Client: How does a binder grip a surface crowded with arginine and lysine, broken by acidic patches and a few small nonpolar side chains? That is the problem posed by this bacterial HEPN domain-containing protein.

The target is: MPRPVRTKPVSGPRVRAYAAKAQEYADAATDELDAGRFIAATSLSIHAGINAADAVCGARLGQRAAGEDHDQVLALLREAGPDGVKVERELRRLLPLKTTTEYEPDDVAVGVARKAVERATRCVTVARAVAATVS

The starting minibinder, 86 residues long, is: SGRERLNFMDAVLVLAVRLGMSREDFRRLAEDLAALAAGDPRLLRAARQNVDSVEQDYDDPEDASTDDFSPEDIEIAREFLKRYLQ

Here is the predicted structure of the unmutated complex.
């Protein structure tokens, strides 16, 4: 029997707040990419994707994943309809970068950082669009 | 420098995908390129992360791009691949 995803309820105003937070991270990630700060660009992109996921799950399911478990947020996104599937495809490519980017001083290739920013931007585009449909 | 070596490896791998290298040959190329970082654990980790990112282009070909590289960088990568494939 599959383990249920632990969730918390998300109100309409909080959906919009998550989408706005995601946008702030994605804007900052773009600035850091342009400045050649690829570690920062990648880290900010990951956080943009996570907040976009919470906005989409909030908008479509009325709830978000309660923990930091990557598998739980991805599973919940797959239940949030076509918008959730779009964000899940991007976020599952972002999340593997998190451990190295946040805990190791290793450099990040420009192609890795650019892809991360592009994926984050696509996540935020979805999140902003669904947040606009919520009262 | 470490960033310059990482950028060279990145350009070679991206170009290999664009030129139609098989995934199997790509993985072998990636292993051979990783040997250039064998004495530098931080560079090796960054290089492996980059390989995983470029390999995604086999699954998502519309994400493939050479826009990050100057024409000079691409020409250097092309010359390397020509010798590697001989």
């Amino acid at each position: 029997m599959p383990r249920p995803v632990r969730t918390k309820p998300v109100s309409g105003p909080r959906v919009r707040a998550y989408a706005a937070k995601a946008q702030e991270y994605a804007d900052a990630a773009t600035d850091e990419l342009d400045a050649g700060r690829f570690i920062a660009a990648t880290s900010l992109s990951i956080h943009a994707g996570i907040n976009a996921a919470d906005a989409v799950c909030g908008a479509r399911l009325g709830q978000r994943a309660a923990g930091e478990d990557h598998d739980q947020v991805l599973a919940l996104l797959r239940e949030a309809g076509p918008d959730g599937v779009k964000v899940e495809r991007e976020l599952r490519r972002l999340l593997p970068l998190k451990t190295t980017t946040e805990y190791e001083p290793d450099d990040v290739a420009v192609g890795v950082a650019r892809k991360a920013v592009e994926r984050a931007t696509r996540c935020v585009t979805v999140a902003r669009a669904v947040a606009a449909t919520v009262s | 420098s470490g960033r310059e070596r990482l950028n060279f490896m990145d350009a070679v791998l991206v170009l290999a995908v664009r030129l139609g290298m098989s995934r199997e040959d790509f993985r072998r190329l990636a292993e051979d390129l990783a040997a250039l970082a064998a004495g530098d654990p931080r560079l090796l980790r960054a290089a492996r992360q980059n390989v995983d990112s470029v390999e995604q282009d086999y699954d998502d070909p519309e994400d493939a791009s050479t826009d990050d590289f100057s024409p000079e960088d691409i020409e250097i990568a092309r010359e390397f691949l020509k010798r590697y494939l001989q």

Consultant: It has to match the charges while fitting the shape between them. Every structure and binding change here is a computational prediction, not an observation.

Client: The starting design is the incumbent, and swaps are always in the binder. In its third helix, Arg45 forms a salt bridge with target Asp106, Gln49 rests on target Leu97, and Gln56 touches target Arg93 and hydrogen-bonds to Arg119. How does swapping arginine 45, glutamine 49 and glutamine 56 all to glutamate alter recognition?

Consultant: Predicted recognition worsens sharply, with no reliable binding arrangement. Glu45 may repel the target's Asp106, though no swap is isolated.

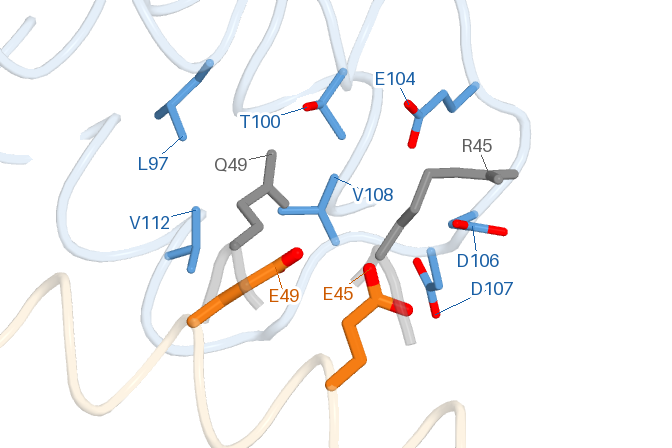
Glutamine 49 and arginine 45 to glutamate near target Leu97 and Asp106, with old side chains gray, new ones orange and target residues blue. Each close-up shows one of several predicted models, with close polar atoms joined by dashes; the text goes by what most predictions agree on, which may be fewer bonds.

Client: Take arginine 45 to asparagine, aspartate 60 to serine and serine 65 to leucine. Besides Arg45's bridge, loop residue Asp60 pairs with target Arg89 and Arg93, and Ser65 grazes target Arg114. Would binding be unaffected?

Consultant: No, predicted binding drops steeply, and placement becomes uncertain. Removing charges that complement the target is a plausible cause.

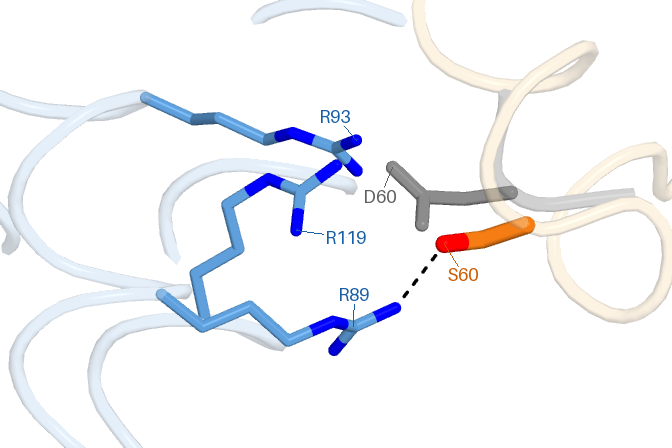
Aspartate 60 to serine, with target Arg89, Arg93 and Arg119.

Client: Consider arginine 42 to serine, arginine 45 to glutamine and aspartate 59 to glutamate. Both arginines lie against target Asp106, Arg42 also touches Pro105, and Asp59 pairs with target Arg93. Does this design bind more tightly?

Consultant: No, modelled binding is far weaker, without a dependable pose. The target's acidic loop may miss its positive partners.

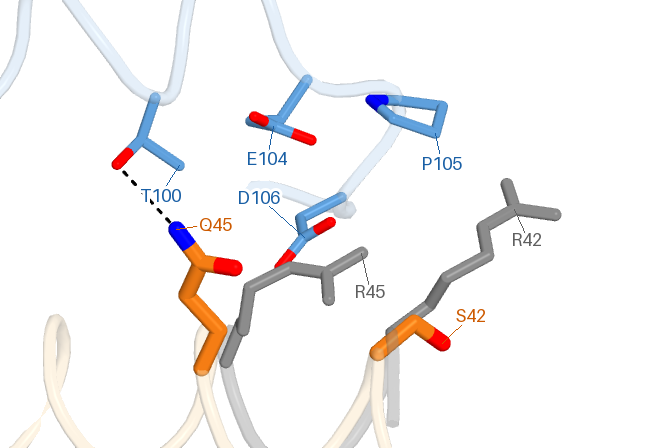
Arginine 45 to glutamine and arginine 42 to serine, with target Pro105 and Asp106.

Client: Should I expect a boost from aspartate 60 to asparagine alone, at the bridges to target Arg89 and Arg93?

Consultant: No, expect a decline. Asn60 keeps no lasting contact. Asparagine is about the same size but neutral, so the charge probably matters.

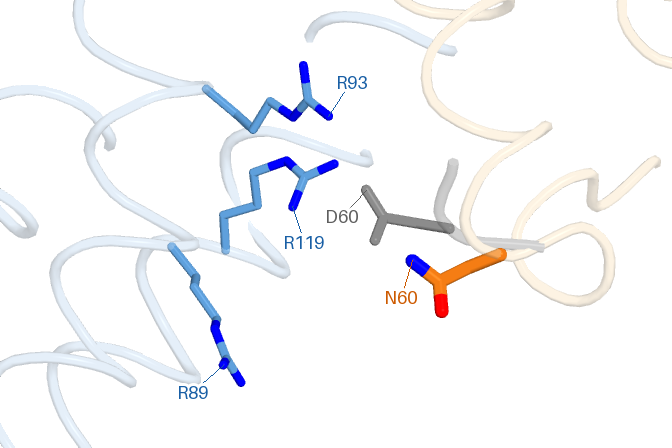
Aspartate 60 to asparagine, with target Arg89, Arg93 and Arg119.

Client: Leu6, in the first helix, sits on target Ala109. Ala46 brushes target Asp106 and Asp107, and Gln56 meets target Arg93 and Arg119. Do leucine 6 to methionine, alanine 46 to aspartate and glutamine 56 to arginine damage the interface?

Consultant: Yes, predicted binding suffers badly, and no convincing complex emerges. Asp46 and Arg56 would each face their own charge, which suggests repulsion.

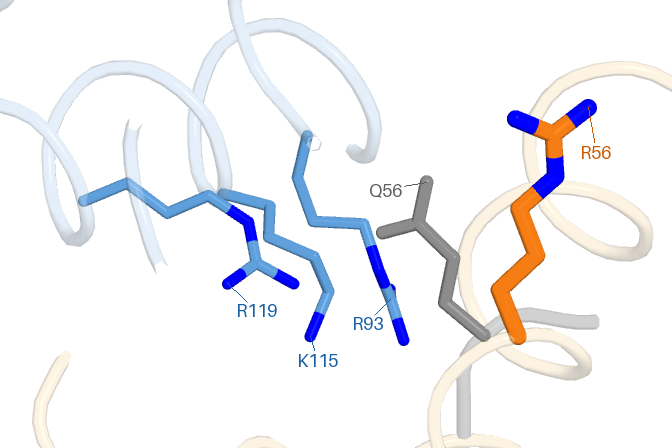
Glutamine 56 to arginine, with target Arg93, Lys115 and Arg119.

Client: Try alanine 46 to lysine, serine 53 to tyrosine and aspartate 63 to tyrosine. Ala46 borders those target aspartates, Ser53 has a backbone hydrogen bond with target Lys115, and loop residue Asp63 bridges to target Arg119 and Arg122. Is the binder less sticky?

Consultant: Yes, much less in the model, which cannot place it with confidence. Bulky rings and a lost charge may outweigh anything the lysine offers.

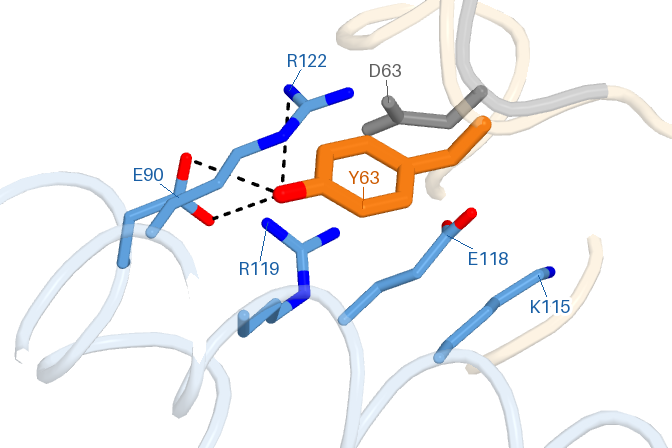
Aspartate 63 to tyrosine, with target Lys115, Arg119 and Arg122.

Client: How does aspartate 63 to proline alone, at those same arginine bridges, alter recognition?

Consultant: Predicted recognition worsens. Pro63 only skims target Arg122, and the binder shifts, gaining bonds to target Arg114 but leaving Pro105 and Leu97. Proline removes the charge and constrains the loop, and either could be responsible.

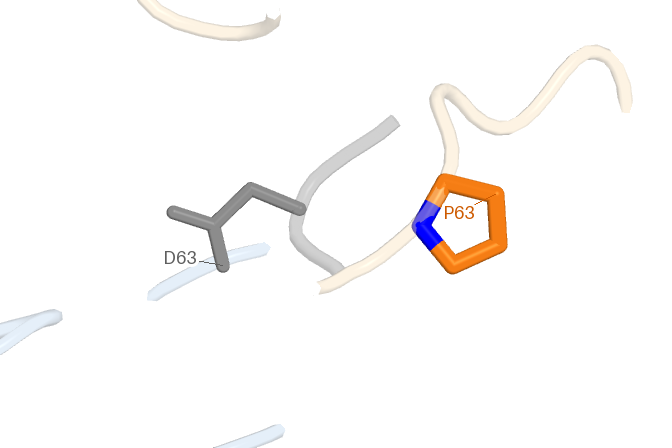
Aspartate 63 to proline, with the old binder laid onto the new pose and no target residue near enough to draw.

Client: Would arginine 42 to methionine, alanine 46 to aspartate and aspartate 59 to glutamate leave binding unaffected? Arg42 and Ala46 face the target's Asp106 loop, and Asp59 its Arg93.

Consultant: No, computed binding falls heavily, with no trustworthy pose. The binder turns more negative opposite an acidic loop, a likely mismatch.

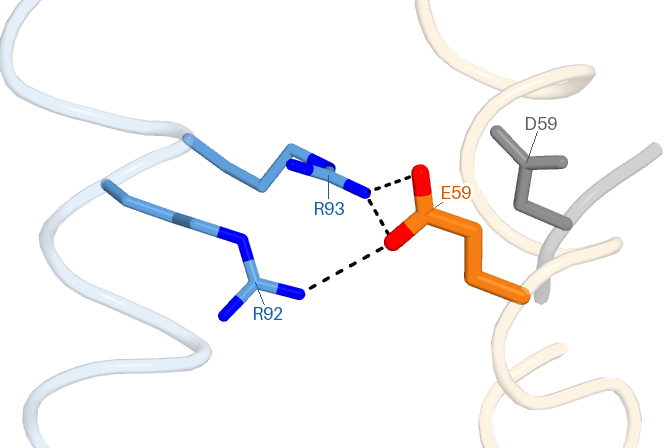
Aspartate 59 to glutamate, with target Arg92 and Arg93.

Client: Arg3, in the first helix, bridges to target Asp107, lies on Phe38 and hydrogen-bonds to the Gly36 backbone. Leu6 covers target Ala109, and Asp59 pairs with target Arg93. Do arginine 3 to glutamate, leucine 6 to phenylalanine and aspartate 59 to tyrosine tighten binding?

Consultant: No, predicted binding is far weaker and the arrangement unresolved. Reversing one charge and removing another probably undermines both ends of the interface.

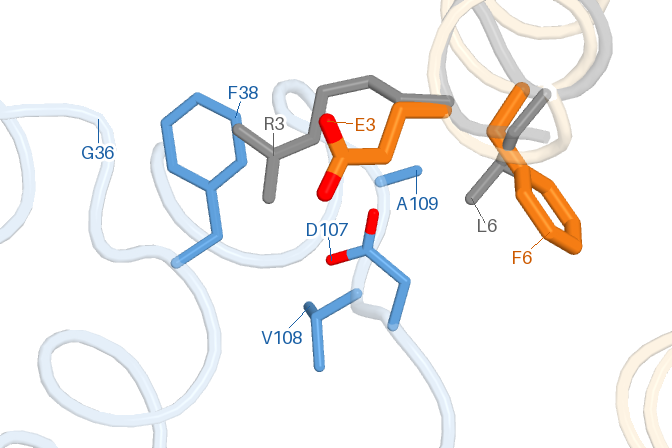
Arginine 3 to glutamate and leucine 6 to phenylalanine, laid onto the earlier pose, with target Phe38, Asp107 and Ala109.

Client: Should I expect a boost from leucine 6 to methionine, alanine 46 to valine and aspartate 63 to proline? The old residues meet the target at Ala109, the aspartate loop, and Arg119 and Arg122, respectively.

Consultant: No, expect a large decline. Met6 still covers target Ala109 and Val46 presses on Asp106, but Pro63 has no stable partner. Despite new bridges elsewhere, Asp59 loses target Arg93. The proline, already unfavorable alone, probably contributes.

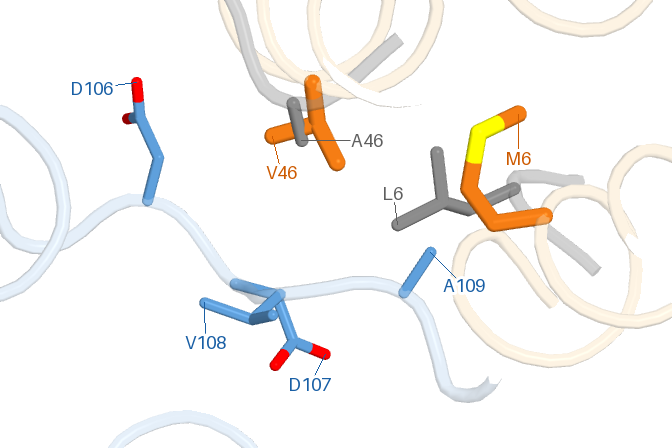
Leucine 6 to methionine and alanine 46 to valine, with target Asp106 and Ala109.

Client: Val14, in the first helix, has no regular contact. Asn50, in the third, touches target Ala109 and Val112, and loop residue Asp68 touches target Val110 and bridges to Arg114. Do valine 14 to leucine, asparagine 50 to glutamine and aspartate 68 to arginine damage the interface?

Consultant: No, predicted binding benefits, and this becomes the incumbent. Leu14 grazes target Lys115, Gln50 hydrogen-bonds to the target's Gly111 backbone, and Arg68 lies against target Arg114 and Glu118. The binder shifts: Arg3 loses its polar contacts, while Asp10 takes over the bridge to Arg114. That handover may make the charge reversal affordable, but the swaps share the credit.

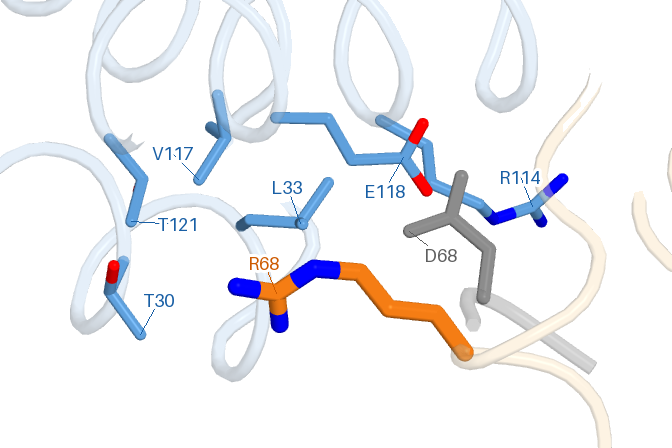
Aspartate 68 to arginine, with the old binder laid onto the new pose, near target Arg114 and Glu118.

Client: Do arginine 45 to lysine, glutamine 50 to lysine and arginine 68 to glycine make it less sticky? Arg45 still bridges to target Asp106, and the other two hold the contacts you just described.

Consultant: Yes, far less by prediction, with no settled pose. Lysine may fit poorly at the target's Gly111, and glycine offers no side chain to pack.

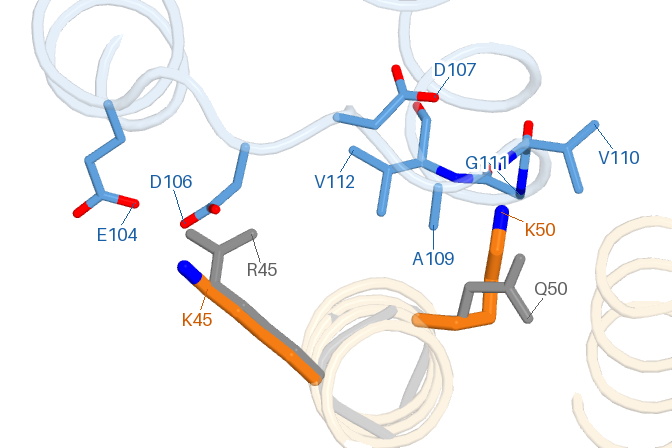
Glutamine 50 and arginine 45 to lysine, laid onto the earlier pose, with target Asp106, Ala109 and Gly111.

Client: How do arginine 5 to leucine, arginine 42 to glutamine and serine 53 to valine alter recognition? Neither arginine has a steady contact in the incumbent, and Ser53 just brushes target Val112 and Lys115.

Consultant: Predicted recognition improves, giving a new incumbent. Leu5 and Gln42 stay unengaged, while Val53 packs against both target residues. Arg3 regains its polar contacts, and Leu6 sits on target Ala109. Valine plausibly suits the neighboring valine and the lysine's hydrocarbon stem, though it is not tested alone.

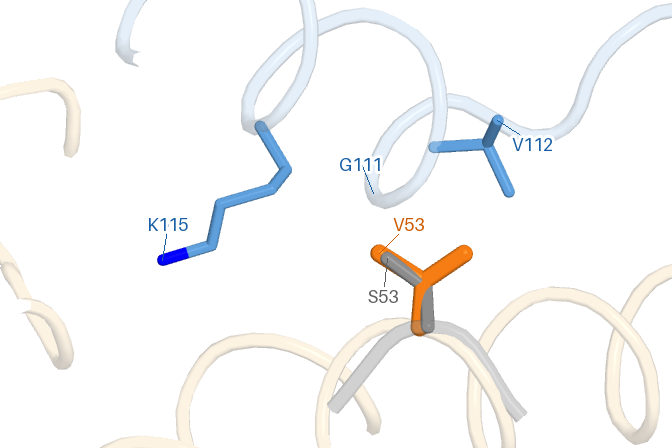
Serine 53 to valine, with target Val112 and Lys115.

Client: Would aspartate 10 to isoleucine, aspartate 63 to serine and arginine 68 to methionine leave binding unaffected? Asp10 bridges to target Arg114, which Arg68 also touches. Asp63 bridges to target Arg122 and has a backbone bond with Lys115, but sits near Glu90.

Consultant: No, predicted binding drops greatly. Ile10 keeps contact with target Gly111 and Met68 with Arg114, but Ser63 hardly reaches anything. Both aspartate bridges vanish, as does Asp60's to target Arg89, and nonpolar contact apparently cannot compensate.

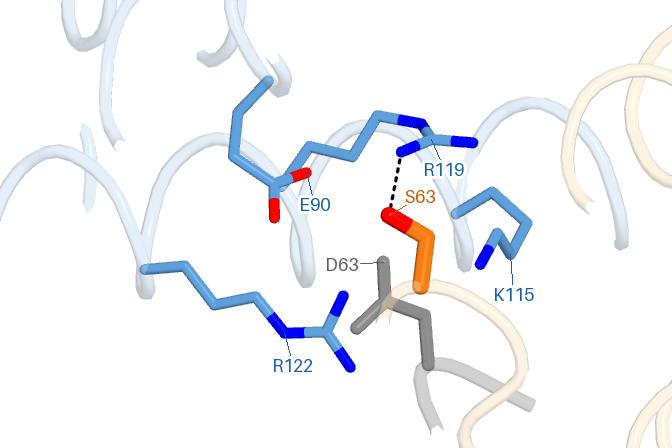
Aspartate 63 to serine, with target Glu90, Lys115, Arg119 and Arg122.

Client: Arg3 holds target Gly36, Phe38 and Asp107. Val53 has its new packing, and Asp57 pairs with target Lys115 and Arg119. Do arginine 3 to lysine, valine 53 to alanine and aspartate 57 to proline bind more tightly than the incumbent?

Consultant: No, modelled binding is much weaker, with no credible placement. Proline could disrupt the third helix, alanine fills less space, and lysine lacks arginine's flat, hydrogen-bonding head.

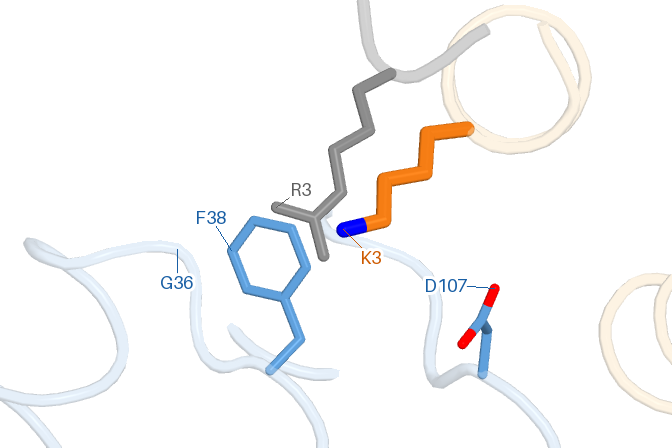
Arginine 3 to lysine, with target Gly36, Phe38 and Asp107.

Client: Should I expect a boost from arginine 18 to lysine, at a first-helix position with no persistent target contact?

Consultant: Yes, a boost is predicted, and this design takes over as incumbent. Lys18 is equally unengaged, and some polar contacts elsewhere disappear, so the contacts do not explain the gain.

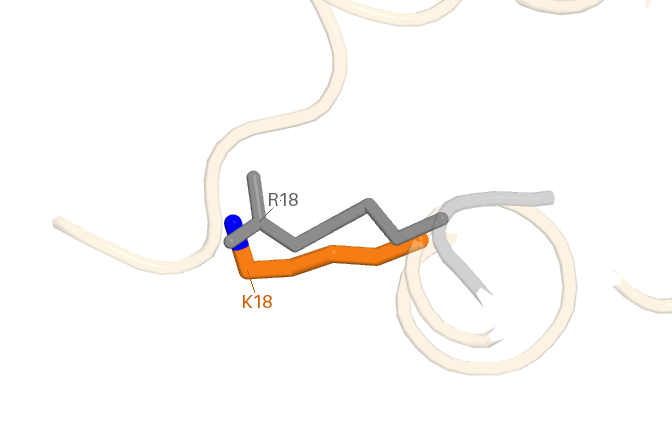
Arginine 18 to lysine, with no target residue near enough to draw.

Client: Does aspartate 63 to glutamate damage the interface? Asp63 still pairs with target Arg122, close to Glu90.

Consultant: Yes, predicted binding suffers severely. Glu63 bridges to target Lys115 and Arg122, but Asp10 loses target Arg114, and Gln50 its bond to target Gly111. The longer side chain may win a local bridge by disturbing the wider fit.

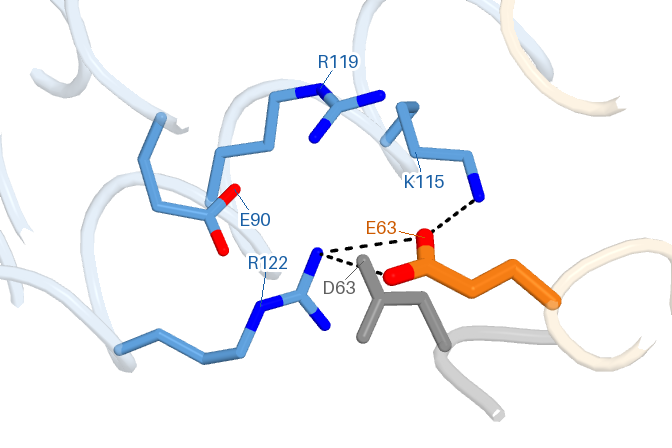
Aspartate 63 to glutamate, with target Glu90, Lys115, Arg119 and Arg122.

Client: Which design is best overall?

Consultant: The one that introduces Lys18, also carrying Leu5, Leu14, Gln42, Gln50, Val53 and Arg68. Its predicted binding is far better than the start's, and its modelled interface is confident.

Its sequence is: SGRELLNFMDAVLLLAVKLGMSREDFRRLAEDLAALAAGDPQLLRAARQQVDVVEQDYDDPEDASTDRFSPEDIEIAREFLKRYLQ

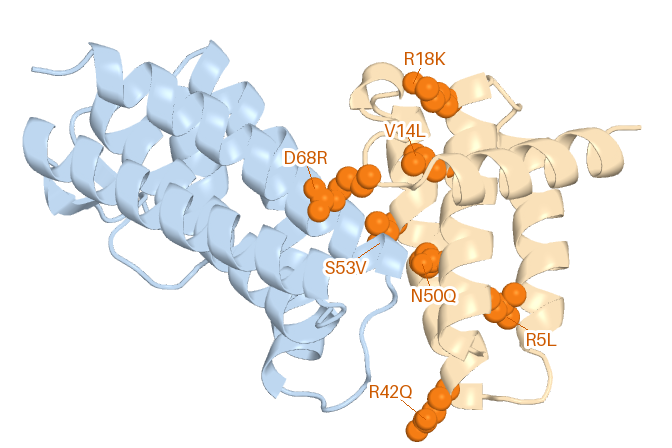
The final complex, with the target pale blue, the binder pale orange and side chains changed from the start as orange spheres.

Client: What does this target want from a binder?

Consultant: The predictions favor acidic side chains along its basic face: binder Asp10, Asp57, Asp59, Asp60 and Asp63 meet target Arg114, Lys115, Arg93, Arg89 and Arg122, respectively. Single swaps support keeping the charge at 60 and aspartate itself at 63. Binder arginines at 3 and 68 answer target Asp107 and Asp34.

Between the charges, binder Leu6 and Val53 supply nonpolar packing on target Ala109 and Val112, Phe69 rests on target Arg114, and glutamines at 50 and 56 hydrogen-bond to target Gly111 and Arg119. The predictions discourage proline at 63 and, less certainly because those swaps come in groups, acids facing the target's Asp106 loop and bulky aromatics in place of paired aspartates.